# Nanobody substitutions against small nuclear ribonucleoprotein F

On small nuclear ribonucleoprotein F, the starting nanobody covered a largely hydrophobic surface formed by the N-terminal tail, the helix after it, a tyrosine-bearing loop and an exposed strand near the C-terminus. The structures and binding effects described here are plausible, but all were computed and none was measured.

Target sequence: QSLPLNPKPFLNGLTGKPVMVKLKWGMEYKGYLVSVDGYMNMQLANTEEYIDGALSGHLGEVLIRCNNVLYIRGVEEEEEDGEMRE

Starting nanobody: QVQLQESGGGLVQPGGSLRLSCAASGDIGDNYNVGWYRQAPGHQRELVAVKNLDGSEKYTESVKGRFTISRDNARKMVYLQMNSLKPEDTAVYYCNAIIFRISGGVLYFYDYWGQGTQVTVSS

This is the structural model for those sequences.
Amino acid sequence: QSLPLNPKPFLNGLTGKPVMVKLKWGMEYKGYLVSVDGYMNMQLANTEEYIDGALSGHLGEVLIRCNNVLYIRGVEEEEEDGEMRE
Amino acid sequence: QVQLQESGGGLVQPGGSLRLSCAASGDIGDNYNVGWYRQAPGHQRELVAVKNLDGSEKYTESVKGRFTISRDNARKMVYLQMNSLKPEDTAVYYCNAIIFRISGGVLYFYDYWGQGTQVTVSS
């Protein structure tokens, strides 16, 4: 159980990178983290919406309000295609 | 675990003032967003005021200039000073906190709510 922390350094490290944001309501948004404001609201670009793991739409730029967020993580590249890795 | 408990509600005449307090207990640390929300009968819960980690504040339009959110990190207290109260401010007021944790490379957002304190503005 980690102590509560200041989220800003973590979010700054993700700015400009692909992320996945899970909302409390079940949908997920995958896109590039463009900016984070002082309220911890997040702007994503090239955003795809997923519902129950299935792509449900392409939304372009999306503003995600902090109070709707369950978590955010970076998206690694990688996939499980095992072939290249470079 | 984090718990929040509001106090300071009551009955007040129009034009009066109240100061709501919210005591936080448990492992909340110093890095959390705080806010006050309110809910009147027949209405959805609405934002009243929020104070974020960077110190920025936001107020709903109907309370600007009359209400002030503040916090005392050493005492783990959050306050809402309410001046020039109007009958339309009658509601149950809830304290809210959002804290942030990292686990496994993932940043999690956790909401906590108090049970509410009644504010009634009536002549």

Residues are numbered sequentially along each chain, without an antibody numbering scheme. The binder's CDR3 ran past the target's tail and helix (S2 to L11) and paired with its strand at L70 and I72. CDR2 lay over target G38 and Y39, while CDR1 reached the tail. Each trial was compared with the parent sequence, meaning the best design up to that point.

Trial 1. Once Y108→I + F109→G was introduced in CDR3, the binder was predicted to bind far more weakly. In the parent, Y108 rested on target Y71, while F109 lay against target C66, V69 and L70 and hydrogen bonded to the L70 backbone. The variant could not be placed on the target with confidence, so its contacts are unknown. Removing both rings and adding a flexible glycine probably undermined the strand pairing.

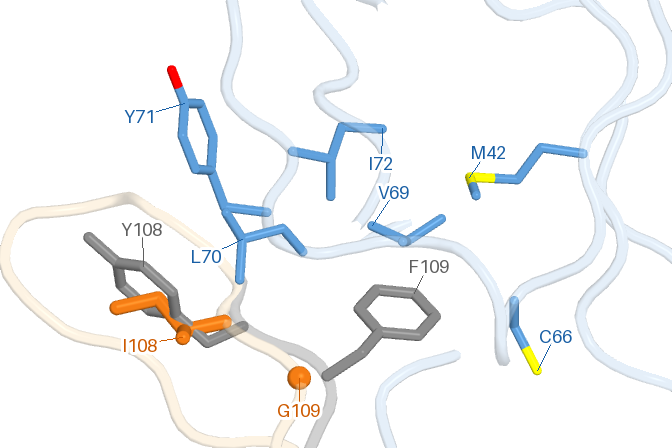
Y108→I + F109→G beside target C66, V69, L70 and Y71, with old side chains in gray, new ones in orange and target residues in blue. Here and below, any dashes link polar atoms that lie close in one sampled model; the text follows the consensus of the predictions, so the two can differ.

Trial 2. The predicted outcome of D27→G for engagement of the target was essentially no change. This CDR1 aspartate only grazed target L3 and P4, and glycine still brushed P4. A charged side chain at the rim of a nonpolar tail apparently contributed little. The parent was kept.

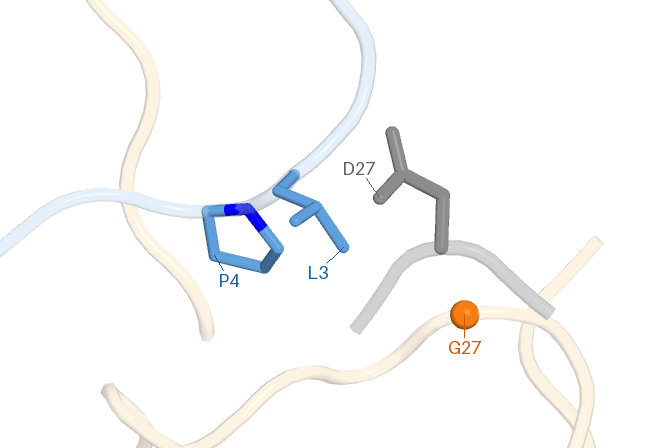
D27→G near target L3 and P4.

Trial 3. Bottom line on I99→V + L107→I in CDR3: predicted binding about the same. The shorter V99 no longer reached target P4. I107 lost target P7 but kept leucine's contacts with F10, L11 and I72, along with the backbone bond to I72. Binder F100 and R101 lost hydrogen bonds to the tail, while N31 gained one. The helix and strand seemed to accept either aliphatic isomer at 107. Neither substitution was carried forward.

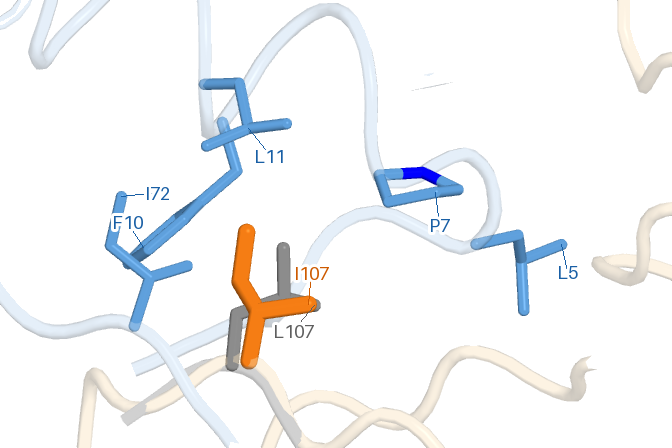
L107→I among target P7, F10, L11 and I72.

Trial 4. With D30→I in CDR1, the model gave a tighter binder, which became the parent sequence. Neither side chain made a lasting contact with the target. Next door, binder N31 traded its packing against target L5 and N6 for a hydrogen bond to the L5 backbone and contact with P7. Binder F109 gained target M40, and binder E57 lost its bond to Y39. The benefit was presumably indirect, perhaps through the shape of CDR1, but the contacts do not establish a cause.

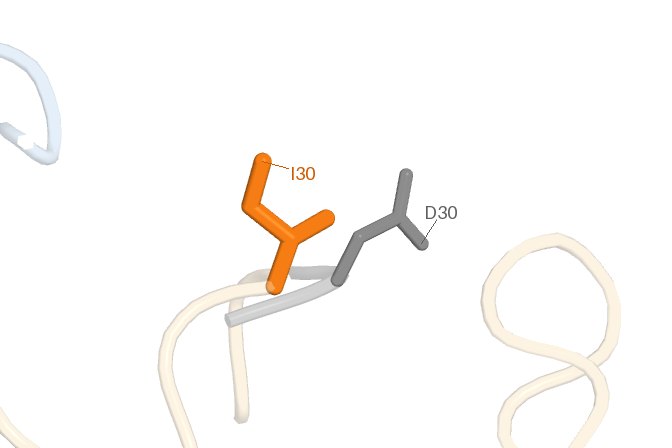
D30→I, with no target residue close enough to be drawn.

Trial 5. The computed outcome of S56→A + I102→L was an improvement, and both were carried forward. In CDR2, S56 had made no stable contact, and alanine just skimmed target Y39. In CDR3, L102 sat against target L5 and F10 as isoleucine had, and restored a backbone hydrogen bond to S2 seen in the starting design. Binder I99 regained target P4, and N31 returned to L5 and N6. Leucine may have seated the loop better along the tail, though its share cannot be separated from that of A56.

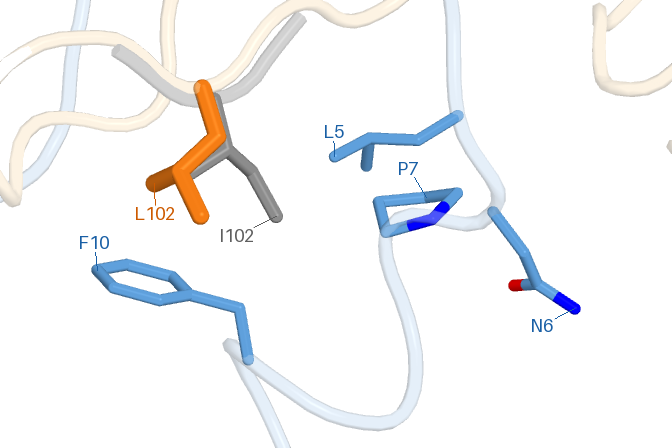
I102→L beside target L5 and F10.

Trial 6. Bottom line on Y108→Q + F109→P: much poorer predicted binding. Y108 had covered target Y71, and F109 had fitted against target M42, C66 and V69 while bonding to the L70 backbone. Neither replacement held any contact, and binder N33, L53 and I98 lost contacts too. Proline lacks the backbone NH used in strand pairing, and glutamine is a poor stand-in for a ring, so either could have contributed. Both were discarded.

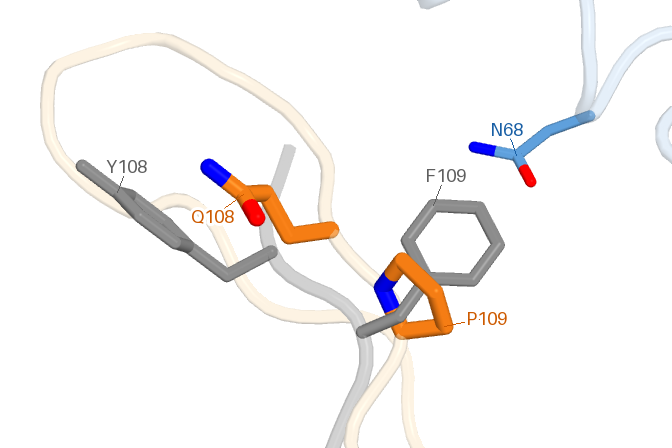
Y108→Q + F109→P near target N68, with the old binder laid onto the new pose.

Trial 7. Once F100→L was introduced in CDR3, the binder became weaker in the prediction, and the parent stood. Phenylalanine had spanned target P7, M40 and C66, with its backbone bonded to target L5. Leucine kept P7 and M40 but lost both C66 and the bond. This suggests that the site needed the reach and flat face of a ring as well as hydrophobicity.

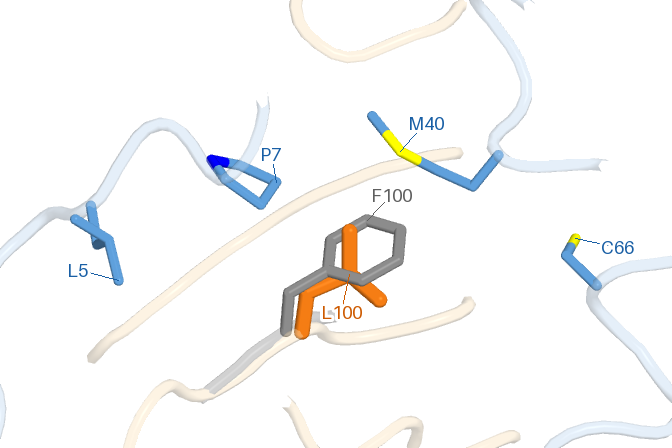
F100→L among target L5, P7, M40 and C66.

Trial 8. The outcome of D27→P + D54→N for modelled engagement was no real change, so neither was kept. P27 in CDR1 lightly touched target Q1, L3 and P4, where aspartate had brushed only P4. In CDR2, the neutral N54 gave up the salt bridge that D54 had made with target K8. Unless proline compensated, that bridge was worth little, as is common for ion pairs exposed to water.

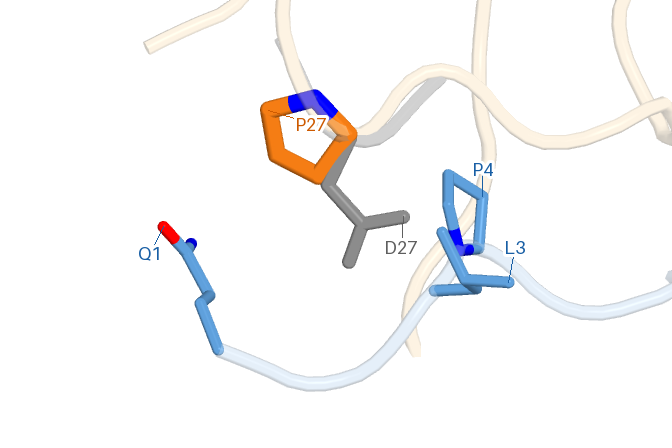
D27→P near target Q1, L3 and P4.

Trial 9. Bottom line on F100→I + V106→Y in CDR3: poorer binding in the model. Like leucine before it, I100 kept target P7 and M40 but lost C66 and the backbone bond to L5. Y106 lay on target Y71 and R73 just as valine had, gaining no new partner. Given trial 7, the missing ring at 100 was the likelier cause, although Y106 was not tested alone. The parent was retained.

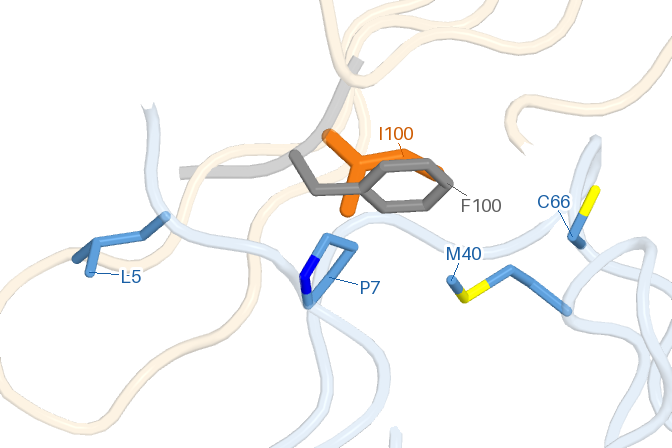
F100→I among target L5, P7, M40 and C66.

Trial 10. Once V34→A + I99→V was introduced, the binder was predicted to be tighter, and this design became the parent sequence. Position 34 in CDR1 had no regular contact with the target before or after, and V99 in CDR3 rested on target P4 as isoleucine had. The contacts do not explain the gain. Smaller side chains may have let the loops settle differently, but V99 had also appeared in the neutral trial 3, and neither substitution was tested alone.

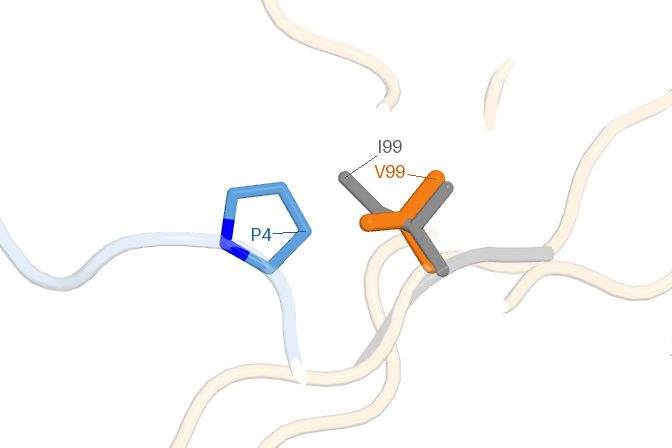
I99→V beside target P4.

Trial 11. The predicted outcome of N33→R in CDR1 was a loss, and asparagine stayed. Arginine preserved the hydrogen bond to the backbone of target Y39 and additionally reached target C66. However, binder V99 came off target P4 and binder F100 lost its bond to L5, while N31 and A56 picked up contacts. The long, charged side chain may have crowded the area around C66, which CDR3 already occupied.

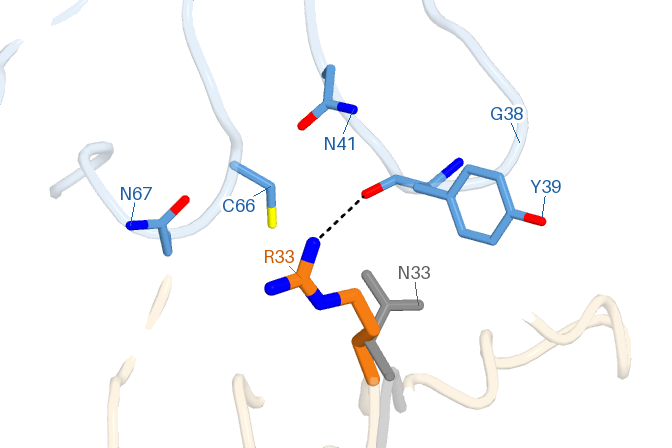
N33→R near target G38, Y39 and C66.

Trial 12. Bottom line on L107→H: poorer predicted binding, so leucine stayed. Histidine kept target F10, L11 and I72 and the backbone bond to I72, but lost P7. Binder L53, V99 and L102 also lost contacts with the target's N-terminal region. Isoleucine had given up P7 in trial 3 without an overall penalty, so the more likely problem was a polar ring in a hydrophobic hollow.

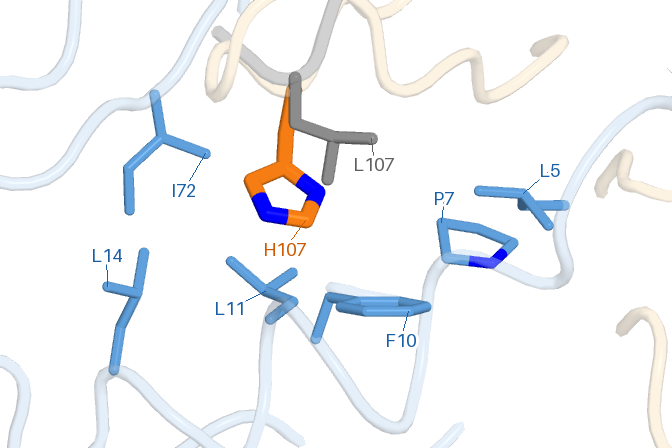
L107→H among target P7, F10, L11 and I72.

Trial 13. With I28→W + L102→S, the binder was expected to be weaker, and both were dropped. I28 in CDR1 had only skimmed target P4, and tryptophan found no lasting partner. S102 in CDR3 still touched target F10 but lost L5 and the backbone bond to S2. A small polar residue covers such a greasy patch poorly, which makes serine the more plausible cause, though tryptophan may have contributed.

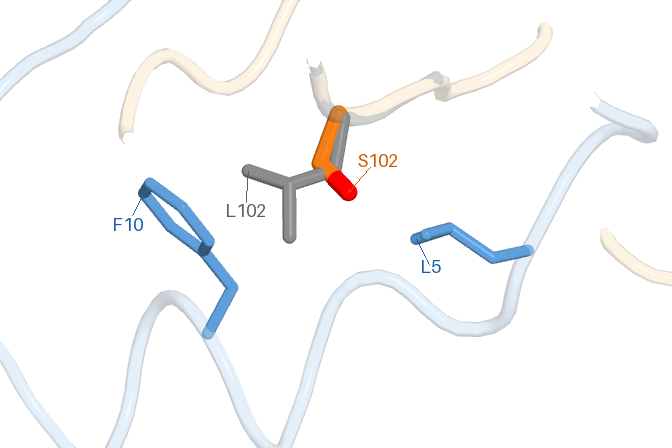
L102→S beside target L5 and F10.

Trial 14. The computed outcome of S103→L in CDR3 was no appreciable change, and the parent was kept. Serine had been in marginal contact with target S2, and leucine made no consistent contact, so the extra hydrophobic bulk apparently had nothing to cover. Neighbouring L102 lost its bond to target S2, suggesting that this bond was dispensable.

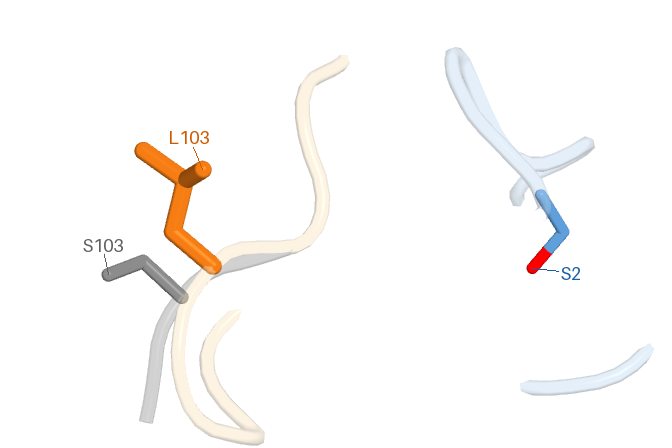
S103→L near target S2.

Trial 15. Bottom line on L107→G + F109→W: far poorer predicted binding, and neither was kept. G107 retained the backbone bond to target I72 but lost all of leucine's packing against P7, F10, L11 and I72. W109 kept phenylalanine's contacts and extended to target L11, M40 and I72, while binder F100 lost M40 and C66. The larger ring may have displaced F100 without making up for the missing leucine. Tryptophan's effect alone is unknown, but intact strand bonds were evidently not enough.

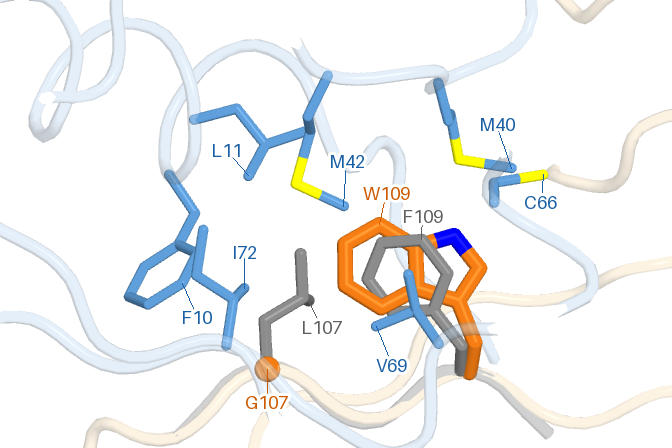
L107→G + F109→W among target F10, L11, M40, M42, C66, V69 and I72.

Trial 16. Once N31→L + D54→R was introduced, the binder became much weaker in the prediction, and the parent stood. N31 in CDR1 had lain against target L5 and N6, and D54 in CDR2 had paired with target K8. Neither new residue stayed in touch with the target. Binder N52, L53 and R101 lost contacts, while Y32 moved onto target P7, G38 and M40, indicating a shifted pose. Since removing the charge at 54 was tolerated in trial 8, repulsion between R54 and target K8, the loss of N31, or both probably mattered more than the broken bridge.

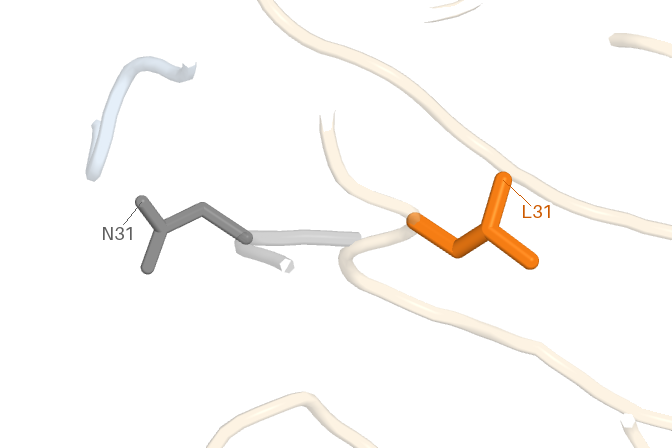
N31→L in the new pose with the old binder laid onto it, and no target residue close enough to be drawn.

The best design overall came from trial 10 and carried D30→I + V34→A + S56→A + I99→V + I102→L. It was predicted to bind far better than the starting nanobody, with a confidently modelled interface.

Final sequence: QVQLQESGGGLVQPGGSLRLSCAASGDIGINYNAGWYRQAPGHQRELVAVKNLDGAEKYTESVKGRFTISRDNARKMVYLQMNSLKPEDTAVYYCNAIVFRLSGGVLYFYDYWGQGTQVTVSS

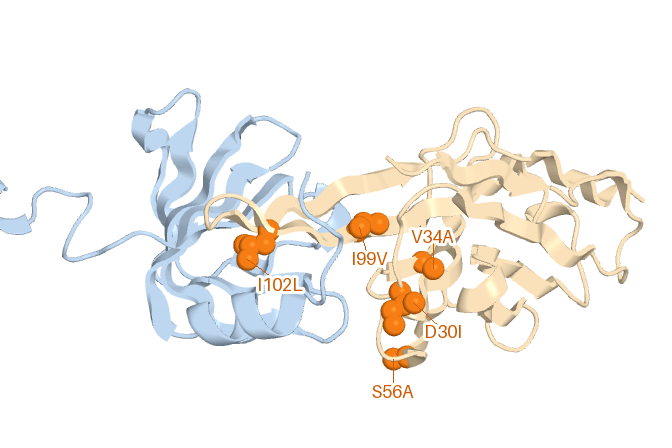
The final complex, with the target in pale blue, the binder in pale orange and side chains that differ from the start as orange spheres.

Against this target, the predictions favor a CDR3 that pairs with the strand at target L70 and I72 and fills the hydrophobic surface beside it. Binder position 100 prefers phenylalanine, reaching target P7, M40 and C66. Position 107 suits leucine, or probably isoleucine, against target F10, L11 and I72, and 102 suits leucine over target L5 and F10. The aromatic pair Y108 and F109, on target Y71 and the M42/C66/V69 patch, is best retained, although the two were only ever replaced together. Around this core, the models favor keeping the small polar N31 and N33 and an acidic or neutral residue at 54. Positions 27 and 103 appear tolerant, and the gains involving I30 and A34 make residues outside the interface worth exploring.

The predictions argue against aliphatic replacements at 100, histidine at 107 and arginine at 33. On the less direct evidence of paired substitutions, they also disfavor serine at 102, glycine at 107, glycine or proline at 109, and a positive charge at 54 near target K8.